Student: The target is a bacterial DUF4390 domain-containing protein: MFRSSTFFVLLLITQIGFSQKTWEEKGISITQLDTLSDGYKSLRASFIIENSSIYEVMNLILDVDGYDWVEGESKSKMLFMDKADSSFTFDFFVDIPWLFVKKTGRVKVDVSFENEIFHTRSTQIREYDRNEDYDLVDFYSAQWKLQKHGENHVKVGYLGVYQDQKMIINLNNIIISRIRKRLSGTLYNLKTRASEKNKPTQTLTWPRSANGTPIEINSRN

The starting nanobody is: QVQLVESGGGLAQAGGSLRLSCAASGRTFIILDSAWFRQPPGKEREFVAAGFWEEGTTYYADSVKGRFTISRDNAKNTVYLQMNSLKPEDTAVYYCAAHVRDTSNPRDESSYWGQGTQVTVSS

Predicted complex (target, then binder):
């Protein structure tokens, strides 16, 4: 089992013999890191959202039923929430029909607030009834980090880790390129949406349970 | 609506060349991705070539590598397949496919197929 810090250290150690490239699109810089031998790819971004709060940004990230700002997303659904564990579980869907990609996964999202940093970590749940129209992803992991930047700005970190698919014609470089473009659009939309209010919220109201109760976040200094 | 129309097929001699064209009619679109498939007589349809133009990457079936070239011209809304060093086994109906984005509504992307054009290569 790894934590976000340990995960970064282990990933860096295992990536001797990797390639790295950075793209900038819509003012968002995304770095891709590929392992040469394992077929894993990561997409990492770090950027500033001006005139917002960590609560405003986190509320957007946690509202998986309200993902109208996430590019290519229309089917994500909250399954249940565990308030005592500060976690929730949802299903996601990846649909890139032109590239013959129809994949789904179930993830547990652990949410924490430590040292004034909001953090989420998405861990795939392998026990998942097969959807007839979608294949199960082989691997998926994602993390968000949010912290204050000055008095009224937010520093955002994102890390997604993906595994190549076995294909007759290996289109995995195209698939990751399309995921990266969707991510850059999504991060731009987050930045725009989170900055719309003159007075950003200072409370968490998301994720909403089936009965509308906000998740309780484990608070550790 | 949008129609993809292939042209440039016909009869060729072994060792010869043909250039297939695939033009999108109707609304103004940007061609994001292109592909050619073919169906030889009595066989299943098979992949020939693809172009992913934003990434600048092309893919070819092993049987056509080095002989065929896929390209596009966005100003003409046209995809091409240049076929060189033709062989009798290249005889097939060739189908164009494209994934496009509407210039008026950039979030509106669609995929279209052509009706096919016959290519016959004699020995």

Tutor: Every structure and every effect on binding discussed here comes from computation, not experiment.

Student: The first round is F52W/Y59L/H99F. In the binder's CDR2, F52 rests on target L99, L171 and I174, and Y59 on target I169, L171 and I174. In CDR3, H99 meets target W98. Frankly, is this bad news for binding?

Tutor: Yes, predicted binding suffers badly, and the variant cannot be placed reliably on the target. Resizing neighbouring side chains may spoil the fit to this hydrophobic patch, but no one edit can be blamed. The starting design remains the current lead.

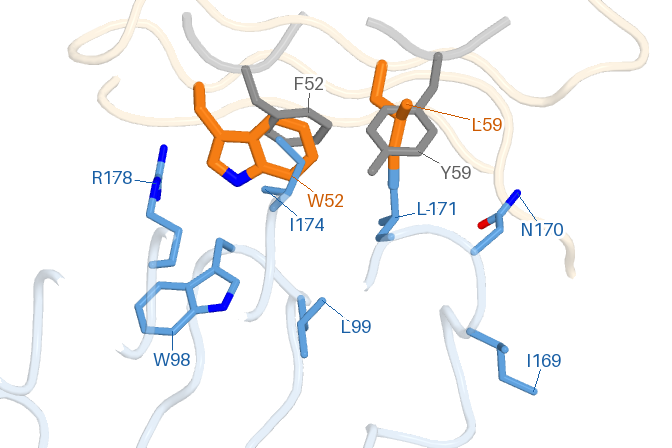
F52W and Y59L near target L99, I169, L171 and I174, with old side chains gray, new ones orange and target residues blue. Dashes in these pictures mark polar contacts in a single prediction; the discussion ignores those that don't recur across predictions.

Student: How does H99W/N105G/E109Y look? All are in CDR3, where H99 touches target W98 and the other two have no steady contact.

Tutor: Very promising: predicted binding improves greatly, and this becomes the current lead. The pose shifts. Binder W99 keeps target W98 and adds R178, K181 and R182, while Y109 lies against target E71, K181 and G185, with a backbone hydrogen bond to E71. G105 stays free, and framework F37 and F47 reach target P97 and F100, respectively. The large rings probably suit the long aliphatic stems of arginine and lysine, though this round doesn't separate the edits.

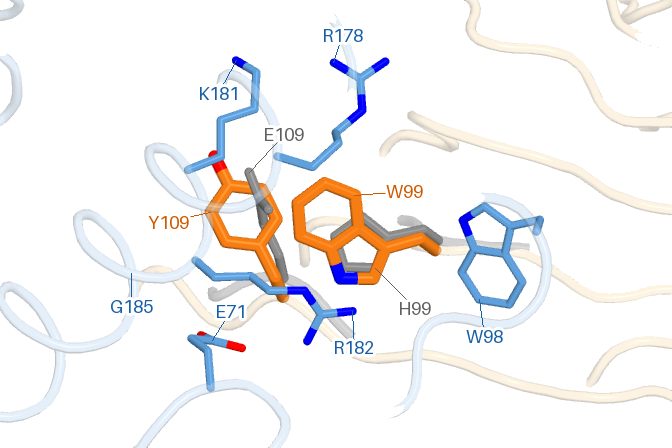
H99W and E109Y among target E71, W98, R178, K181, R182 and G185, with the old binder laid onto the new pose.

Student: A50 in CDR2 only grazes target W98. Would A50G be a gain or a loss?

Tutor: A predicted loss. G50 has no steady contact. The methyl group may help fill the space beside the target's tryptophan, or glycine may loosen the strand.

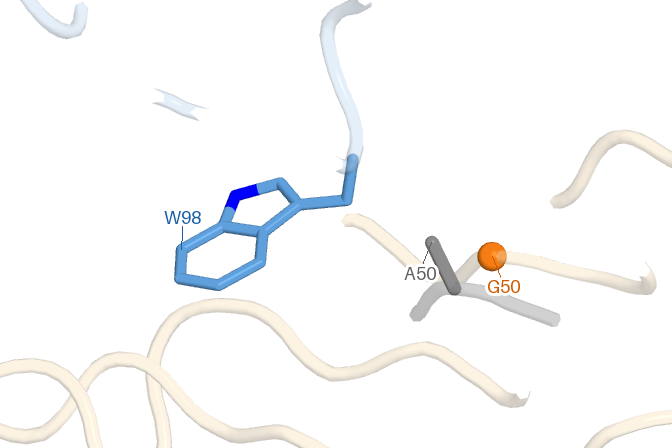
A50G beside target W98.

Student: Y109E restores the original glutamate, replacing the ring against target E71, K181 and G185. Tell me whether it binds better or worse than the current lead.

Tutor: Far worse, by prediction. E109 puts a negative charge near target E71, and binder W99 loses target K181. Lost packing and repulsion probably both contribute. This single edit shows that the current lead depends on its tyrosine.

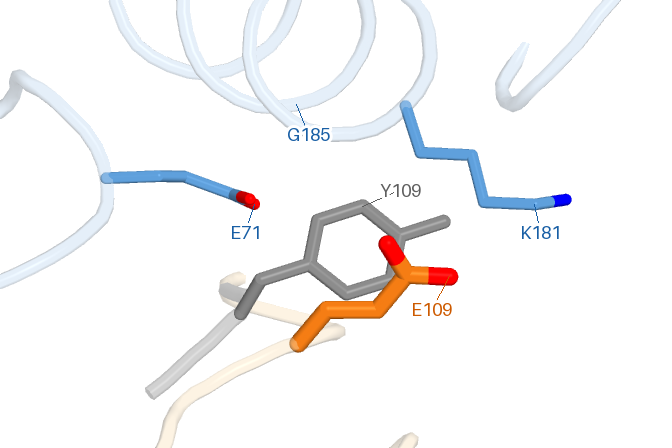
Y109E with target E71, K181 and G185.

Student: D33 in CDR1 hydrogen-bonds to target W98 and forms a salt bridge with R178. F52 covers target W98, L99, L171 and I174, and S110 in CDR3 brushes target E71. Where does D33P/F52T/S110T stand?

Tutor: Far behind in predicted binding, with no trustworthy pose. Removing both a charge partner and a central ring could explain that, and proline may also distort the backbone.

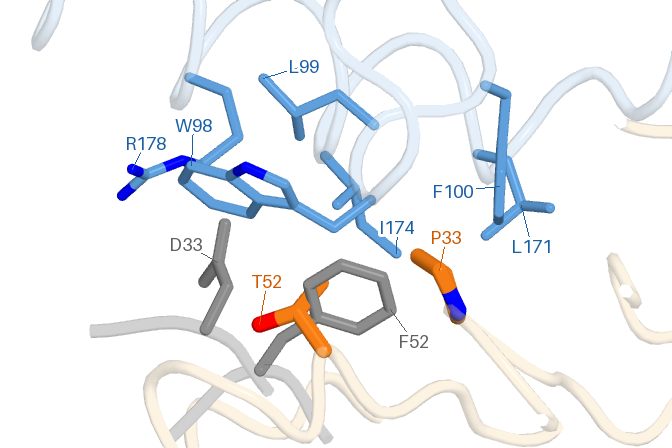
F52T and D33P near target W98, L99, L171, I174 and R178.

Student: In CDR2, E55 and T57 touch target I174, and E55 pairs with target R178. R101 in CDR3 pairs with target E25 but sits near the positive K26. Is E55Q/T57Y/R101Q bad news?

Tutor: Yes, modelled binding drops sharply. Q55 and Y57 still touch target I174, and Q55 hydrogen-bonds to target S177 and R178, but Q101 makes no lasting contact. Neutral hydrogen bonds may be a poor trade for salt bridges, though the bulkier Y57 could also contribute.

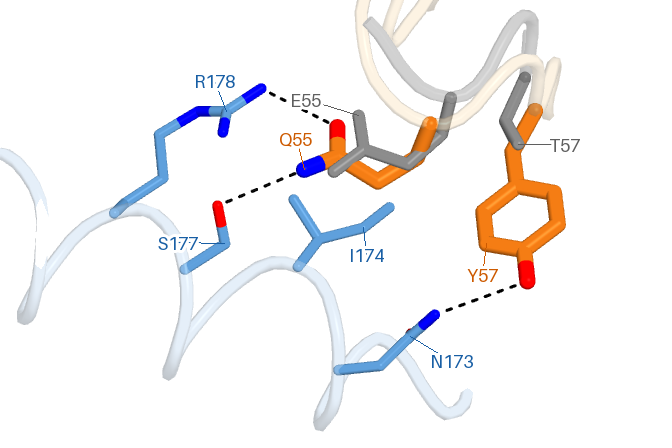
E55Q and T57Y beside target I174, S177 and R178.

Student: How does E54D/E55D/R107G look? All the old residues form salt bridges: E54 in CDR2 with target R178 and K181, E55 with R178, and R107 in CDR3 with target E25.

Tutor: Very poor; computed binding deteriorates greatly, and no dependable pose emerges. Aspartate keeps the charge but shortens the reach, while glycine removes a charge and frees the loop. Either could be responsible.

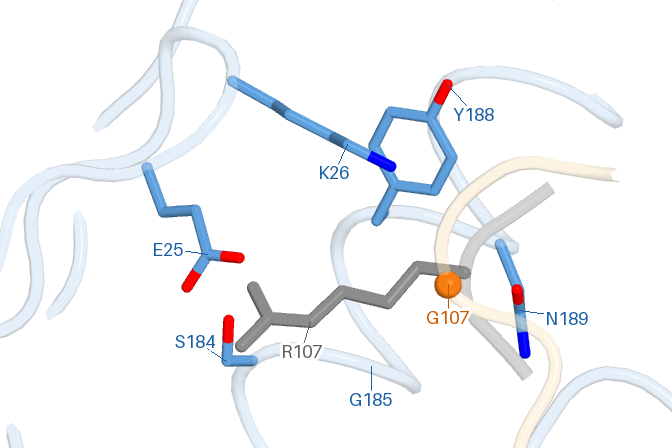
R107G near target E25, K26, Y188 and N189, with the variant laid onto the earlier design's pose.

Student: L32 in CDR1 makes only glancing contact with target R178. Would L32I be a gain or a loss?

Tutor: A predicted gain, so L32I joins H99W/N105G/E109Y in the current lead. I32 still only skims R178, so its own contact doesn't explain the result. Elsewhere, binder W99 gains a hydrogen bond to target E71, and binder D102 and P106 gain backbone hydrogen bonds to target K26 and T192, respectively. Perhaps the beta-branched side chain helps position the neighbouring CDR3.

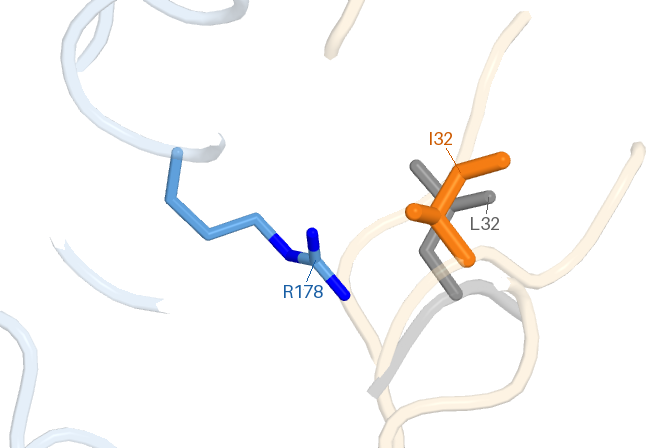
L32I beside target R178.

Student: T57 touches target I174, R101 sits near target K26, and S110 brushes target E71. Does T57N/R101M/S110Y leave binding better or worse?

Tutor: Much worse, as modelled. N57 keeps target I174, but neither M101 nor Y110 engages, and the hydrogen bonds from binder W99 and D102 disappear. Any relief from separating the positive charges seems outweighed, possibly by a disturbed CDR3.

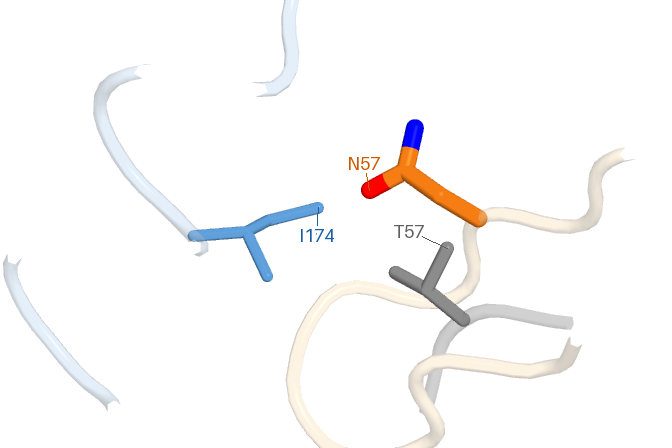
T57N beside target I174.

Student: This round repeats Y109E, now with I32 present. The tyrosine still lies against target E71, K181 and G185. Where does the variant stand?

Tutor: Again far behind the current lead in the predictions. E109 hardly reaches target E71, and binder W99 loses its hydrogen bond there. Binder F52 and T57 also lose target L171 and I174, respectively, suggesting that the ring helps seat the whole nanobody.

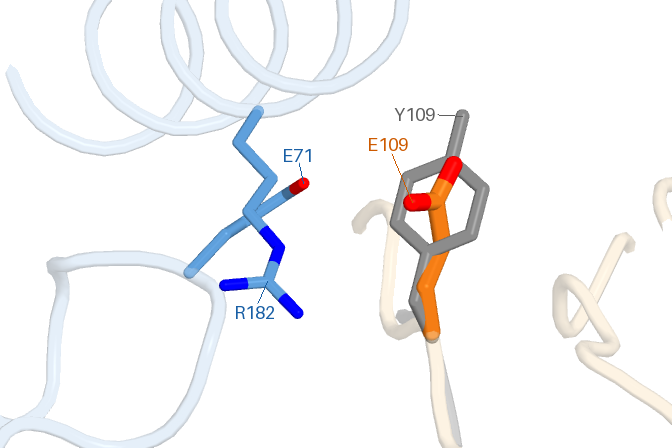
Y109E near target E71 and R182, with the old binder laid onto the new pose.

Student: Is Y59N/Y109F/S110R bad news? Y59 now rests on target F100 and I168, Y109 has those same partners, and S110 grazes target E71.

Tutor: Yes, expected binding falls steeply. N59 touches target L171 instead, F109 only brushes target K181, and R110 finds no steady partner. A ring at 109 is apparently not enough in this combination, but I can't separate the missing hydroxyl from the lost ring at 59 or the added charge.

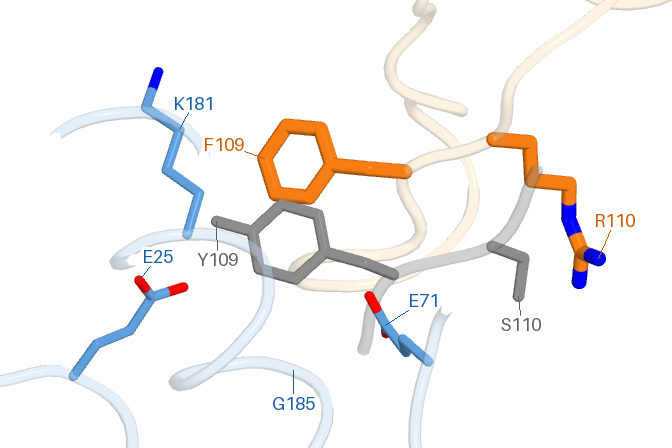
Y109F and S110R with target E25, E71, K181 and G185.

Student: D33 sits against target W98 and R178, forming a salt bridge with the arginine. How does D33L look?

Tutor: Very poor; predicted binding is far weaker, and the binder has no convincing placement. Leucine might seem a natural neighbour for tryptophan, but it cannot balance the arginine's charge. That pairing probably matters here, which also fits the round containing D33P.

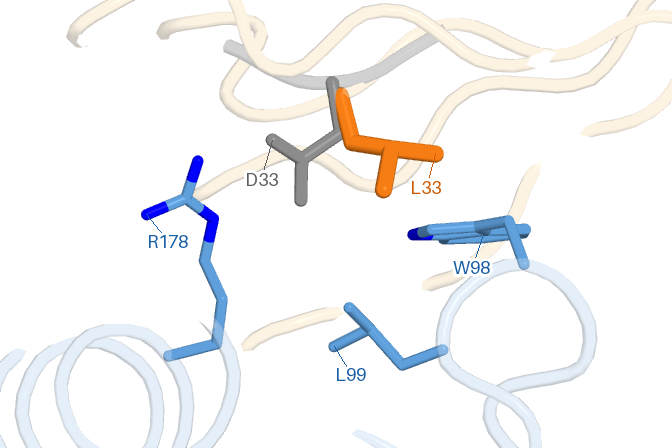
D33L near target W98, L99 and R178, with the variant laid onto the earlier design's pose.

Student: In the current lead, E54 pairs with target K181. Would E54D alone be a gain or a loss?

Tutor: A large predicted loss, even though D54 forms salt bridges with both target R178 and K181. Packing changes elsewhere: binder T57 loses target I174, Y59 loses target F100, and F37 trades target P97 for F100. The shorter acid may pull CDR2 out of position, but with contacts gained as well as lost, the cause is unclear.

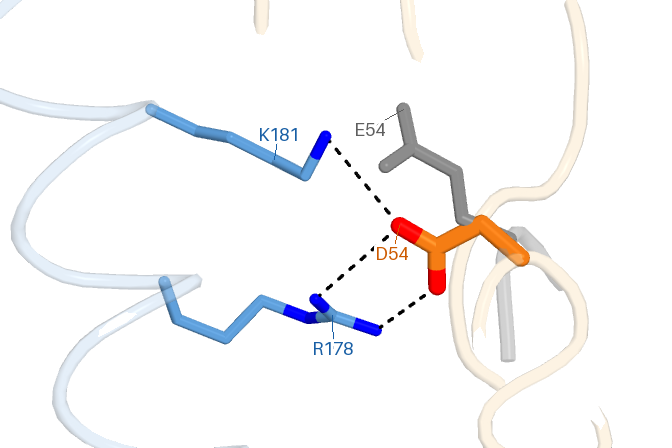
E54D with target R178 and K181.

Student: I32 just skims target R178. Tell me whether I32R binds better or worse.

Tutor: Far worse, by computation. R32 lands near the positive target K181 and the pose shifts. Binder W99 loses target R182 and its hydrogen bond to E71, and Y59 leaves target F100. This basic helix probably repels the arginine, a problem neither leucine nor isoleucine poses.

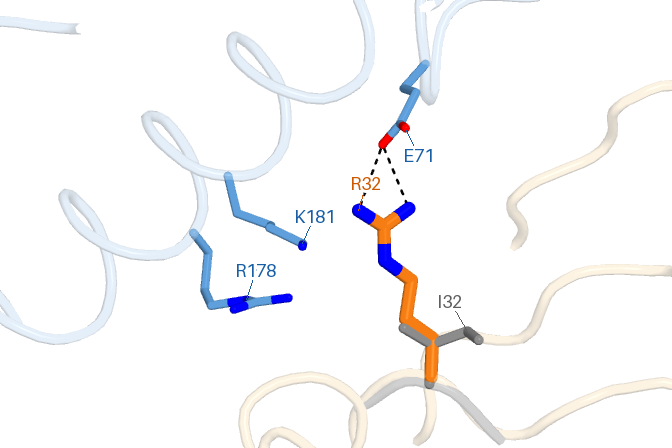
I32R near target E71, R178 and K181, with the old binder laid onto the new pose.

Student: T57 touches target I174, and D102 has its backbone bond to target K26. D108 in CDR3 nestles against target K26, G185 and Y188 near the acidic E25, with a salt bridge to K26 and a backbone hydrogen bond to N189. Where does T57Y/D102W/D108E stand?

Tutor: Far behind in modelled binding. Y57 reaches target L171 as well as I174, but W102 has no stable contact, and E108 makes only a backbone hydrogen bond to target E71. The short aspartate may fit a niche that glutamate cannot, though the other edits cloud that reading.

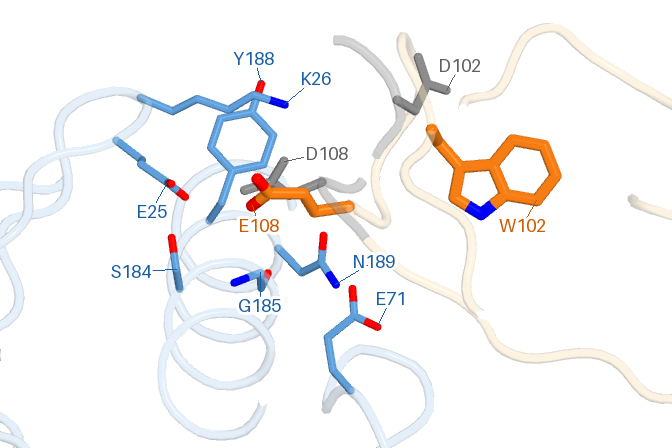
D108E and D102W among target E25, K26, E71, G185, Y188 and N189.

Student: In CDR3, A97 touches target W98, while D102 and P106 make backbone hydrogen bonds to target K26 and T192. Is A97V/D102E/P106V bad news?

Tutor: No, it's neutral news: predicted binding is about the same, and the current lead stays. Each new residue keeps its predecessor's contact. Backbone bonds can survive a change of side chain, and valine is still a fairly small hydrophobe, which may explain the tolerance.

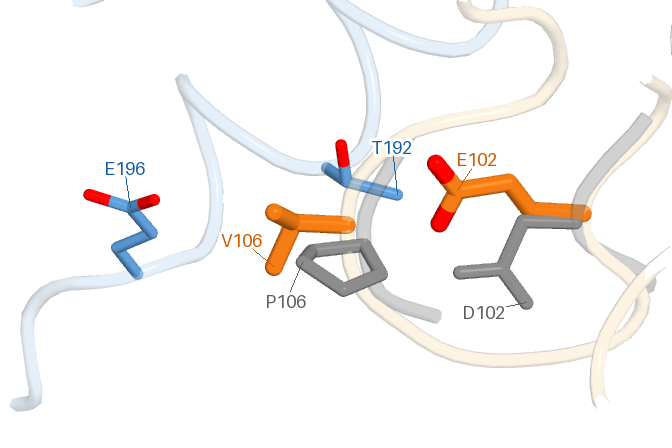
P106V and D102E with target T192 and E196.

Student: A35 in CDR1 lies against target W98, S111 in CDR3 grazes it, and E54 pairs with target K181. How does A35L/E54I/S111D look?

Tutor: Very poor; computed binding deteriorates heavily, with no reliable pose. Leucine may crowd the target's tryptophan, aspartate brings a charge beside it, and isoleucine cannot form a salt bridge. Their separate effects are unknown.

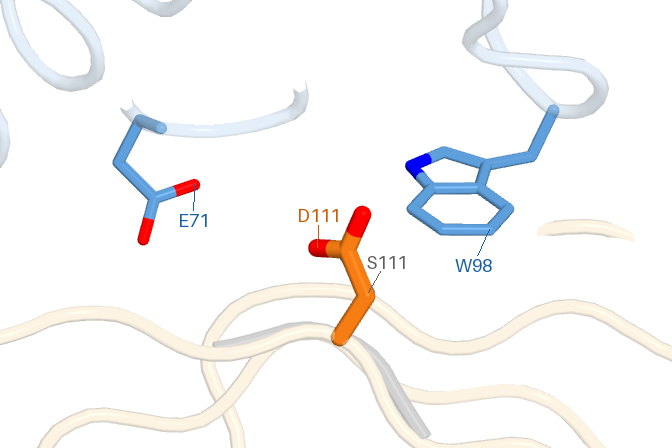
S111D near target E71 and W98, with the variant laid onto the earlier design's pose.

Student: Which design comes out best overall?

Tutor: The one carrying L32I/H99W/N105G/E109Y, which has a confidently modelled interface and is predicted to bind far better than the start: QVQLVESGGGLAQAGGSLRLSCAASGRTFIIIDSAWFRQPPGKEREFVAAGFWEEGTTYYADSVKGRFTISRDNAKNTVYLQMNSLKPEDTAVYYCAAWVRDTSGPRDYSSYWGQGTQVTVSS

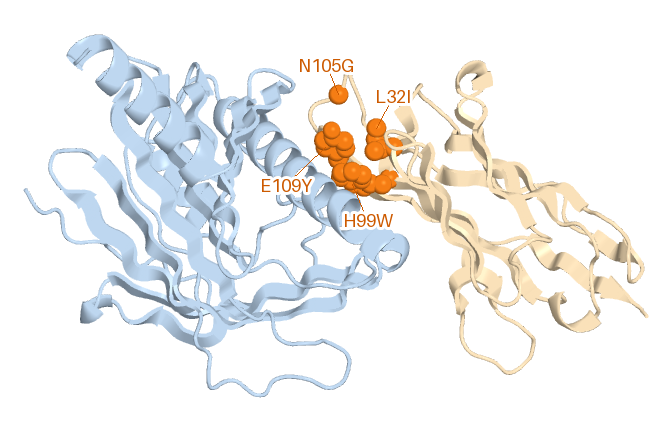
The whole final complex, with the target pale blue, the binder pale orange and side chains that differ from the start as orange spheres.

Student: So what does this target want from a binder?

Tutor: The predictions favor a hydrophobic cradle for target W98, combining the binder's aromatic F37, F52, W99 and W113 with small residues at 35, 50 and 97. Binder F47, F52 and Y59 extend that cover over target L99, F100, I168, L171 and I174.

Along the target helix bearing R178 and K181, they favor acids and large rings. Single edits support aspartate at binder position 33, glutamate at 54 and tyrosine at 109, with isoleucine at 32 probably helping indirectly. The case for binder E55 and W99, and for D108 against target K26, rests on contacts and combined edits. Positions 102 and 106 seem to allow some variety, provided their backbone bonds survive.

They disfavor an acid at 109 beside target E71, a positive charge at 32 beside target K181, removing the acid at 33 and trimming 50 to glycine. Length matters too: at 54, even a shorter side chain with the same charge is predicted to bind far worse.